Nanobody variants against a GNAT family N-acetyltransferase from Undibacterium

Target, a GNAT family N-acetyltransferase (possibly one domain of it), numbered along the chain shown: MLPVLIQAESPDHPDARLLLAELSARLVLLTGDSGQSSFCASDVQQDGACFVVARNPQGVPLACAAIRPGGQQVAELKRMYARPGQPGVAAQVLGWLEQQALQWGYRQICLAVRHSNPRAIAFYRKHGYAAIAPFGKYTESNLSLCMGKLLLPDNGVA
Starting nanobody, numbered sequentially along the chain shown: QVQLQESGGGLVQAGGSLRLSCAASEHTSSINSVGWFRQAPGKEREFVAAINLAFDSTYYADSVKGRFTISRDNAKRTQYLQMSSLKPEDTAVYYCAASRLIIPSRDPDSWDYWGQGTQVTVSS

This is the structural model for those sequences.
């Protein structure tokens, strides 16, 4: 497991802008839509929201993601991205945000991924996400698969 | 253990209406959504409708939107599926179900509790 430091910060930080630009370019290539219109810096300027960047010990940015309120007790995951060649970093960012969401009282995380992005779908399935009903703006289109995960504290095995 | 019991199934002519009911034997704080699935002979069990217990948000399969309405009476621990403009293609065993998810899954494997099913038959 690669050692990384994960910290909440502004999506306007230069490292964050770089990672977000890379994600947008990758999504255009994969799906035809950058996804950038569904997220802005003000989304994480509220209680129960944050944007994080993962860096290696040398301070190089490797990955980012955000959560924001998606409805009472549901957090929406946005802007998940890890640079190529960084095994396990996306998983560490996801786990960090899941723990933060649990601490803030969320009971479920939801997200949407284009059906044309099977690598992302496989990643979320590996980490316990399953298909859920369309939510929010995704009720108006079938281009995306909506996925979710129940957040359970120490008794989730039961 | 939560036990779910469906009622209200039967035979109806195309264009007709039926209301299904599902009663729960007890209330548990871990259940956040209730809903309906159906299974026609030789087919996979498929999602029909669900309602979230905290927000009353409703969810429908495309094939039933505008014709079916899910609702609930929390005091009676009962959910209802009002089915209108019924078609022969709606013929199936209808199952009520309950889930711990707030935004419910359309995958039956993600649902925690199930009723025994009630037959709905729509004649042409």

Everything said here about structure and binding is computed; none of it has been measured.

1. What happens when I102 in CDR3, the nanobody's third binding loop, becomes leucine (I102→L)? In the parent, meaning the best design so far and here the starting nanobody, I102 packs against the target's Q73, V74, R107 and Q108, and its backbone hydrogen-bonds to Q108.

Result: The variant is a poorer predicted binder, by a clear margin, so the parent stays. The model no longer settles on a reliable placement against the target, and no new contacts can be read for L102. Leucine matches isoleucine in size and greasiness, so the contacts do not explain the loss; a dependence on side-chain shape is one possibility.

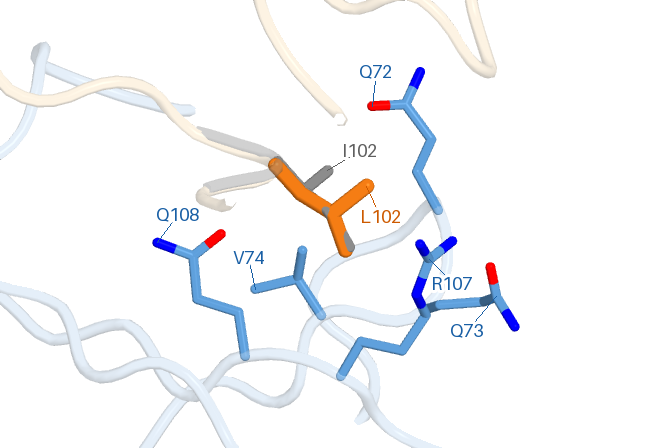
Close-up of I102→L with target residues Q72, Q73, V74, R107 and Q108; the old side chain is gray, the new one orange and the target's residues blue. In every panel, a dashed line is a polar contact in that particular model; the description keeps to bonds found in a majority of the models.

2. Does a hydroxyl group help at the edge of the interface? The replacement is F55→Y, in CDR2. The parent's F55 packs on Q72, in a loop of the target.

Result: Predicted binding is about the same, and the parent is kept. Y55 still packs on Q72, and its side chain adds a hydrogen bond to that residue's backbone. Both side chains are aromatic and cover Q72 in much the same way, which may be why so little changes; the extra bond brings no visible gain.

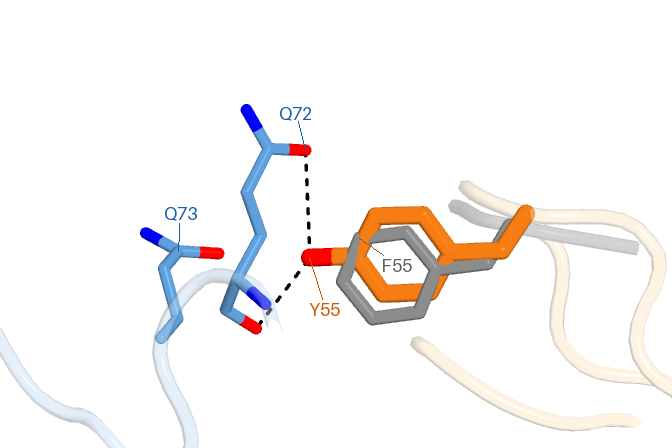
Close-up of F55→Y with target residues Q72 and Q73.

3. Is the proline at position 104 needed, or will a small residue do? P104→A trims the side chain in the middle of CDR3. In the parent, the backbone of P104 hydrogen-bonds with the backbone of A133, on a strand of the target.

Result: This variant is predicted to bind far more weakly, and the parent carries on unchanged. A104 has no dependable modelled position at the interface, so the fate of the backbone bond is unknown. Alanine lacks proline's rigid ring, and a looser loop is a plausible reason for the loss.

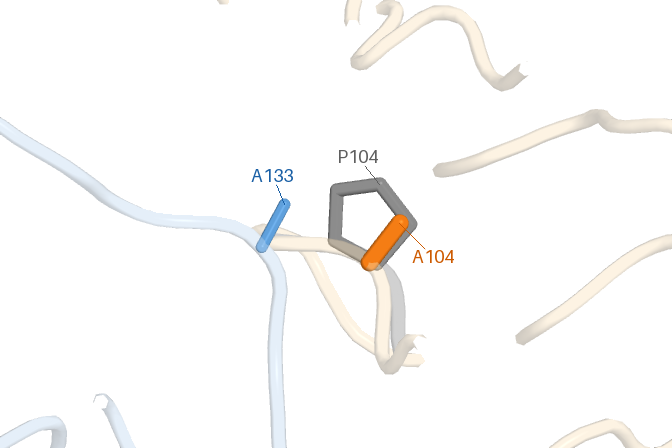
Close-up of P104→A with target residue A133.

4. Can a slightly smaller greasy residue stand in for leucine at position 101? The replacement is L101→V, in CDR3. L101 packs on the target's Q108 and L150, which lie on two of its strands.

Result: The drop in predicted binding is large, and the parent remains the best design. No trustworthy arrangement of V101 on the target emerges. Valine is just as nonpolar but shorter, so it probably fills the space beside Q108 and L150 less well.

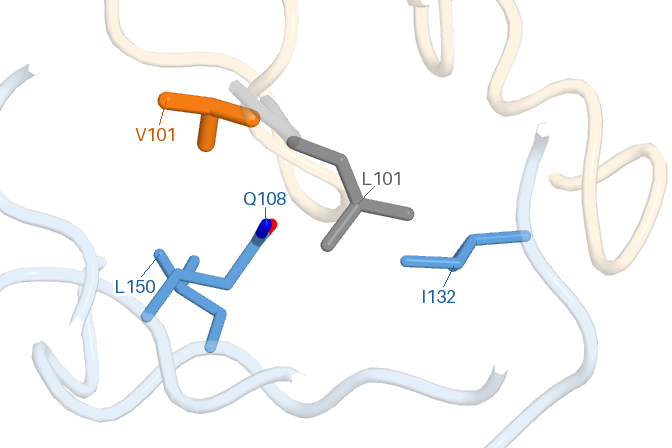
Close-up of L101→V with target residues Q108, I132 and L150.

5. What if the small polar residue at position 105 gives way to a long greasy one? S105→M makes that exchange in CDR3. The parent's S105 uses its side chain to hydrogen-bond to the backbone of A131, on a target strand.

Result: Far weaker binding is predicted, and the replacement is dropped. The model cannot place the variant with any certainty, so M105 has no contacts to report. Methionine's side chain cannot make the hydrogen bond that serine's makes, which likely contributes to the loss.

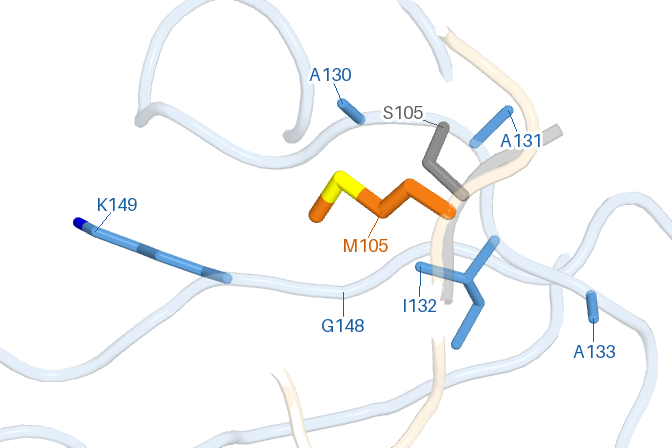
Close-up of S105→M with target residues A130, A131, I132, A133, G148 and K149.

6. How does position 102 take to a side chain that is part polar? In I102→T, a hydroxyl group takes the place of some of isoleucine's greasy bulk. The parent's I102 lies against Q73, V74, R107 and Q108 of the target, with a backbone hydrogen bond to Q108.

Result: The variant is a much poorer predicted binder, and I102 stays. Once again the modelled complex is too uncertain to show what the new residue touches. Threonine is smaller and more polar than isoleucine, so it probably gives weaker greasy packing, notably against V74.

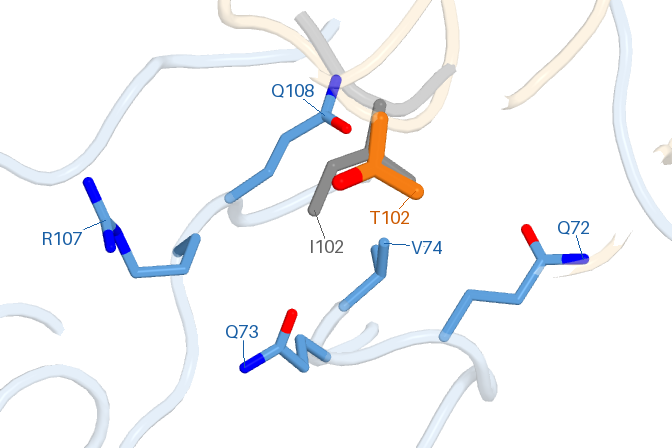
Close-up of I102→T with target residues Q72, Q73, V74, R107 and Q108.

7. Could a ring that is also polar serve at position 101? L101→H tests this in CDR3. As before, the parent's L101 packs on Q108 and L150 of the target.

Result: Predicted binding falls sharply, and the parent is retained. H101 is left without a believable position at the interface. Histidine is more polar than leucine, and so probably a poor partner for the greasy side chain of L150.

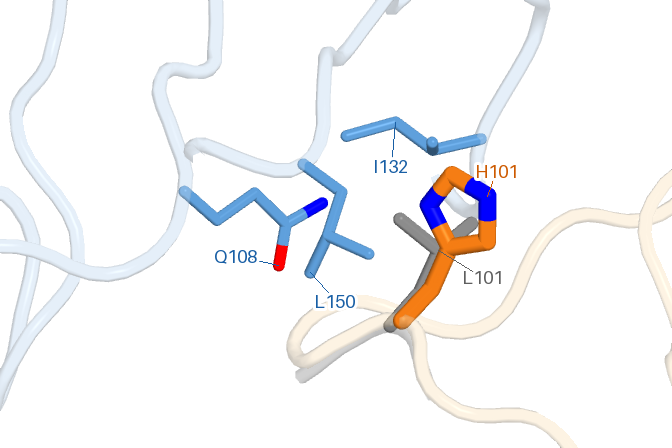
Close-up of L101→H, with the variant laid onto the earlier design's pose, and target residues Q108, I132 and L150.

8. What does an amide side chain do at position 103? The replacement is I103→N. In the parent, I103 packs on V74, C110, I132, A133 and F135 of the target, and its backbone hydrogen-bonds to Q108.

Result: This is a far poorer predicted binder, and I103 is kept. The modelling finds no firm seat for the variant on the target. Asparagine is strongly polar, while the residues around I103 are mostly greasy, so burying it there is likely costly.

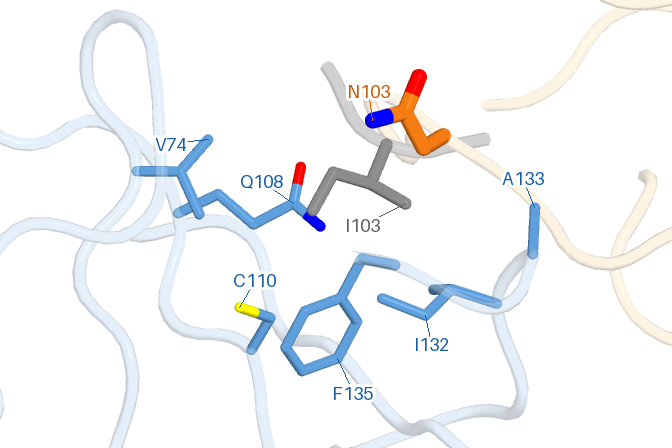
Close-up of I103→N with target residues V74, Q108, C110, I132, A133 and F135.

9. Does reach matter for an acidic residue? D107→E keeps the negative charge in CDR3 but lengthens the side chain. In the parent, D107 makes no steady contact with the target.

Result: The variant is predicted to bind more tightly and becomes the new parent. E107 forms a salt bridge with R125, on a helix of the target, and packs on A130 and A131. Next to it, the backbone of R106 gains a hydrogen bond with the backbone of A131. The added length probably lets the acid reach the positive charge of R125.

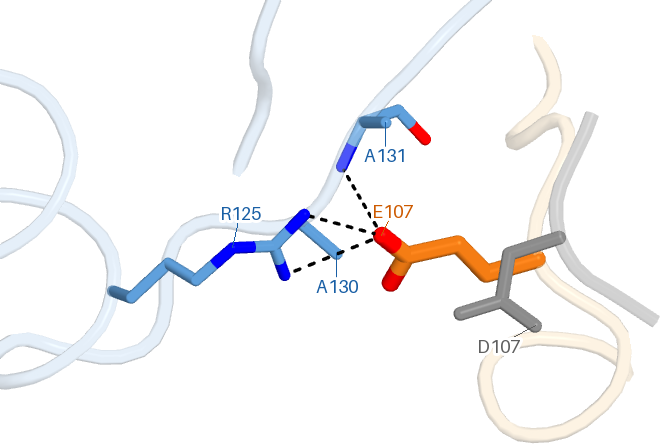
Close-up of D107→E with target residues R125, A130 and A131.

10. Will position 101 accept a negative charge? The replacement is L101→D, now made in the parent that carries E107. L101 still packs on Q108 and L150 of the target.

Result: Predicted binding is far weaker, and the E107 parent stands. D101 cannot be placed on the target with confidence. Aspartate is both shorter than leucine and charged, so it is probably a poor substitute against L150.

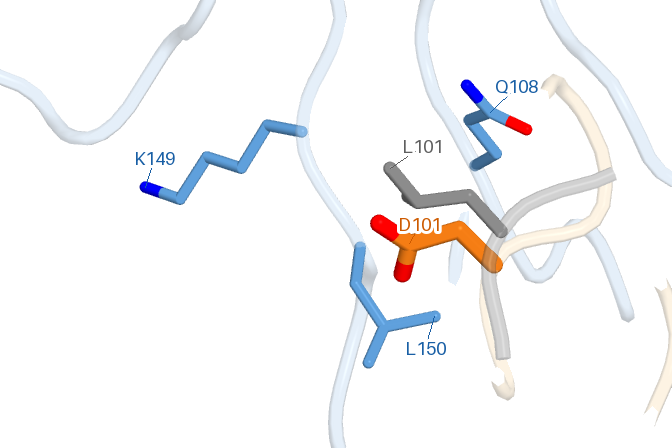
Close-up of L101→D, with the variant laid onto the earlier design's pose, and target residues Q108, K149 and L150.

11. Can a new charge in CDR1 find a partner? S29→D puts an acid near R107, in a loop of the target. The parent's S29 makes only slight contact with R107.

Result: There is no real change in predicted binding, and the parent is not replaced. D29 touches R107 as lightly as the serine did. Opposite charges attract, but no salt bridge appears in the model, which fits the flat outcome.

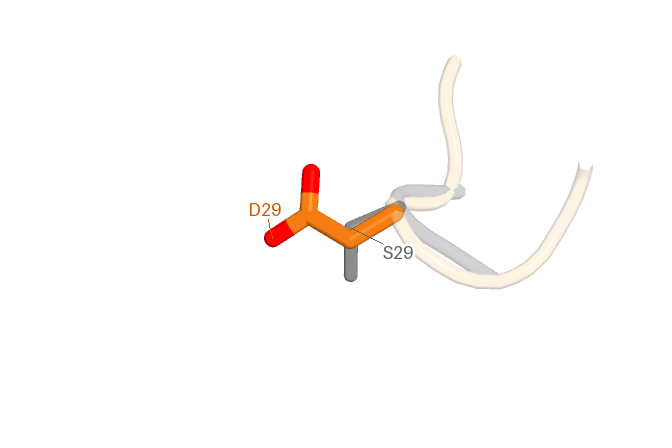
Close-up of S29→D, with no target residue close enough to be drawn.

12. Would a branched greasy residue suit position 105? The replacement is S105→I. The parent's S105 reaches the backbone of A131 with a side-chain hydrogen bond.

Result: The variant is a far poorer predicted binder, so S105 remains. No clear picture of I105 at the interface comes out of the model. Isoleucine, like methionine before it, has no group that can replace serine's hydrogen bond, and that is the likeliest reason the contacts offer.

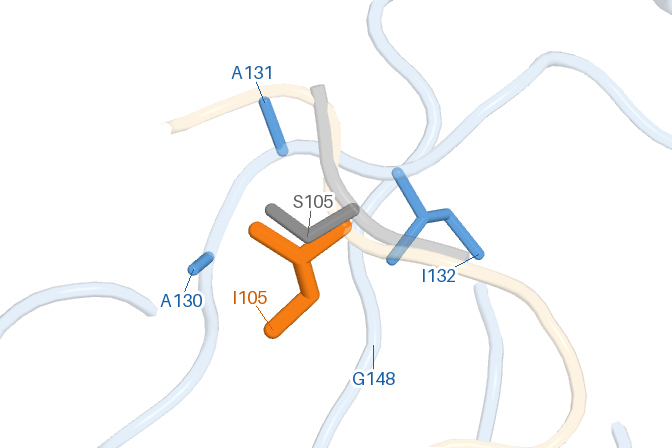
Close-up of S105→I with target residues A130, A131, I132 and G148.

13. What does a longer polar side chain do near the end of CDR3? In S110→Q, glutamine takes the place of a serine that only grazes A130 of the target.

Result: The variant is a better predicted binder and becomes the parent, now carrying E107 and Q110. Q110 packs on A130, whereas the backbone hydrogen bond between R106 and A131 is lost. Glutamine's greater length probably gives more contact with A130, and on balance the prediction improves despite the lost bond.

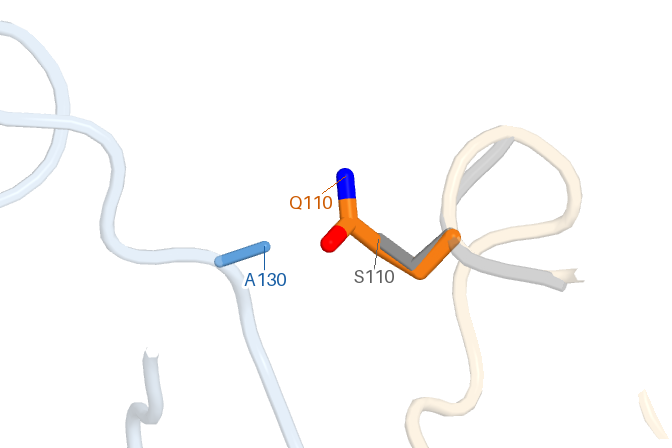
Close-up of S110→Q with target residue A130.

14. Can position 104 take a longer, flexible polar residue? The replacement is P104→Q. In the parent, P104 still shares a backbone-to-backbone hydrogen bond with A133 of the target.

Result: Binding is predicted to be far weaker, and the parent keeps its proline. The variant has no settled place on the target. Glutamine, like alanine, lacks the stiffening ring of proline, so a less ordered loop is again a reasonable guess.

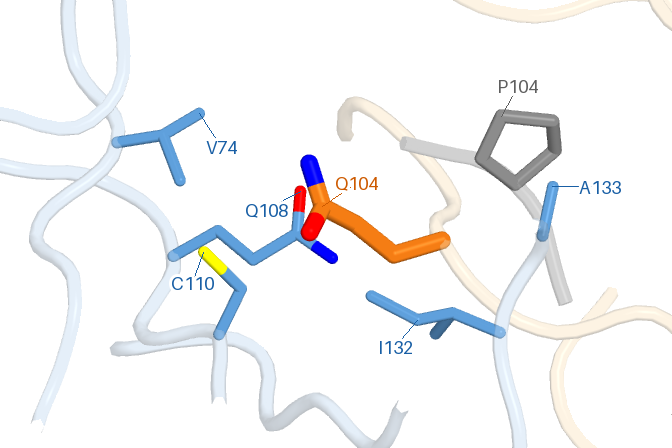
Close-up of P104→Q, with the variant laid onto the earlier design's pose, and target residues V74, Q108, C110, I132 and A133.

15. Is a positive charge useful at position 106, or would a greasy side chain do better? R106→L puts the question to a CDR3 residue that, in the parent, has only light contact with A131, I132, A133 and P134 of the target.

Result: The variant is predicted to bind more tightly and becomes the parent, with E107, Q110 and now L106. L106 packs on I132 and A133, and its backbone hydrogen-bonds with that of A131. E107 also gains packing on A130. Leucine is uncharged and greasy, so it probably suits I132 and A133 better than arginine does.

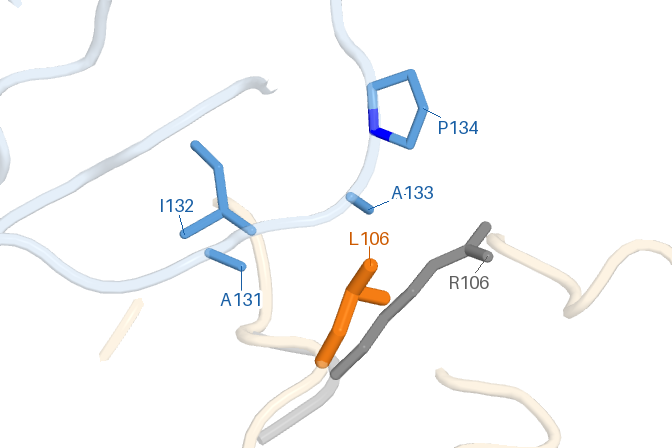
Close-up of R106→L with target residues A131, I132, A133 and P134.

The best design overall is therefore the starting nanobody with R106→L/D107→E/S110→Q, and it is predicted to bind far more tightly than the start.

Final nanobody: QVQLQESGGGLVQAGGSLRLSCAASEHTSSINSVGWFRQAPGKEREFVAAINLAFDSTYYADSVKGRFTISRDNAKRTQYLQMSSLKPEDTAVYYCAASRLIIPSLEPDQWDYWGQGTQVTVSS

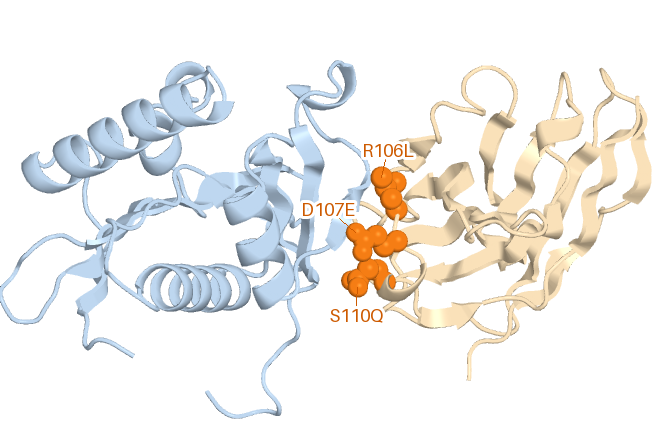
The whole final complex, with the target in pale blue, the binder in pale orange, and the side chains that differ from the start as orange spheres.

What does this target want from a binder? In these predictions, CDR3 carries most of the interface. Positions 101, 102 and 103 want greasy side chains, and they are particular about which. At 101, leucine faces Q108 and L150, and valine, histidine and aspartate all do far worse. At 102, isoleucine is favored over leucine and, by a wider margin, over threonine. At 103, isoleucine sits among V74, C110, I132, A133 and F135, where the one replacement tried, asparagine, does badly.

Position 104 favors proline over both alanine and glutamine. Position 105 favors serine, whose side chain hydrogen-bonds to the backbone of A131; methionine and isoleucine both fail there, so more grease is not always better.

The gains come further along the loop. An acid long enough to pair with R125 is favored at 107, a greasy leucine over arginine at 106, and a longer glutamine over serine at 110. Each rests on a single replacement, and the last two were judged only with the earlier gains already in place.

At the edges, tyrosine serves as well as phenylalanine at 55, and an acid at 29 adds nothing. Y59, which packs on A133, and R100, which packs on L150, were never varied, so their importance remains open. The predictions favor keeping residues 101 to 105 as they are, avoiding polar or charged side chains at 101 and 103, and looking for improvement where the parent's contacts with the target are light or missing, though the result at 29 shows that such places do not always pay.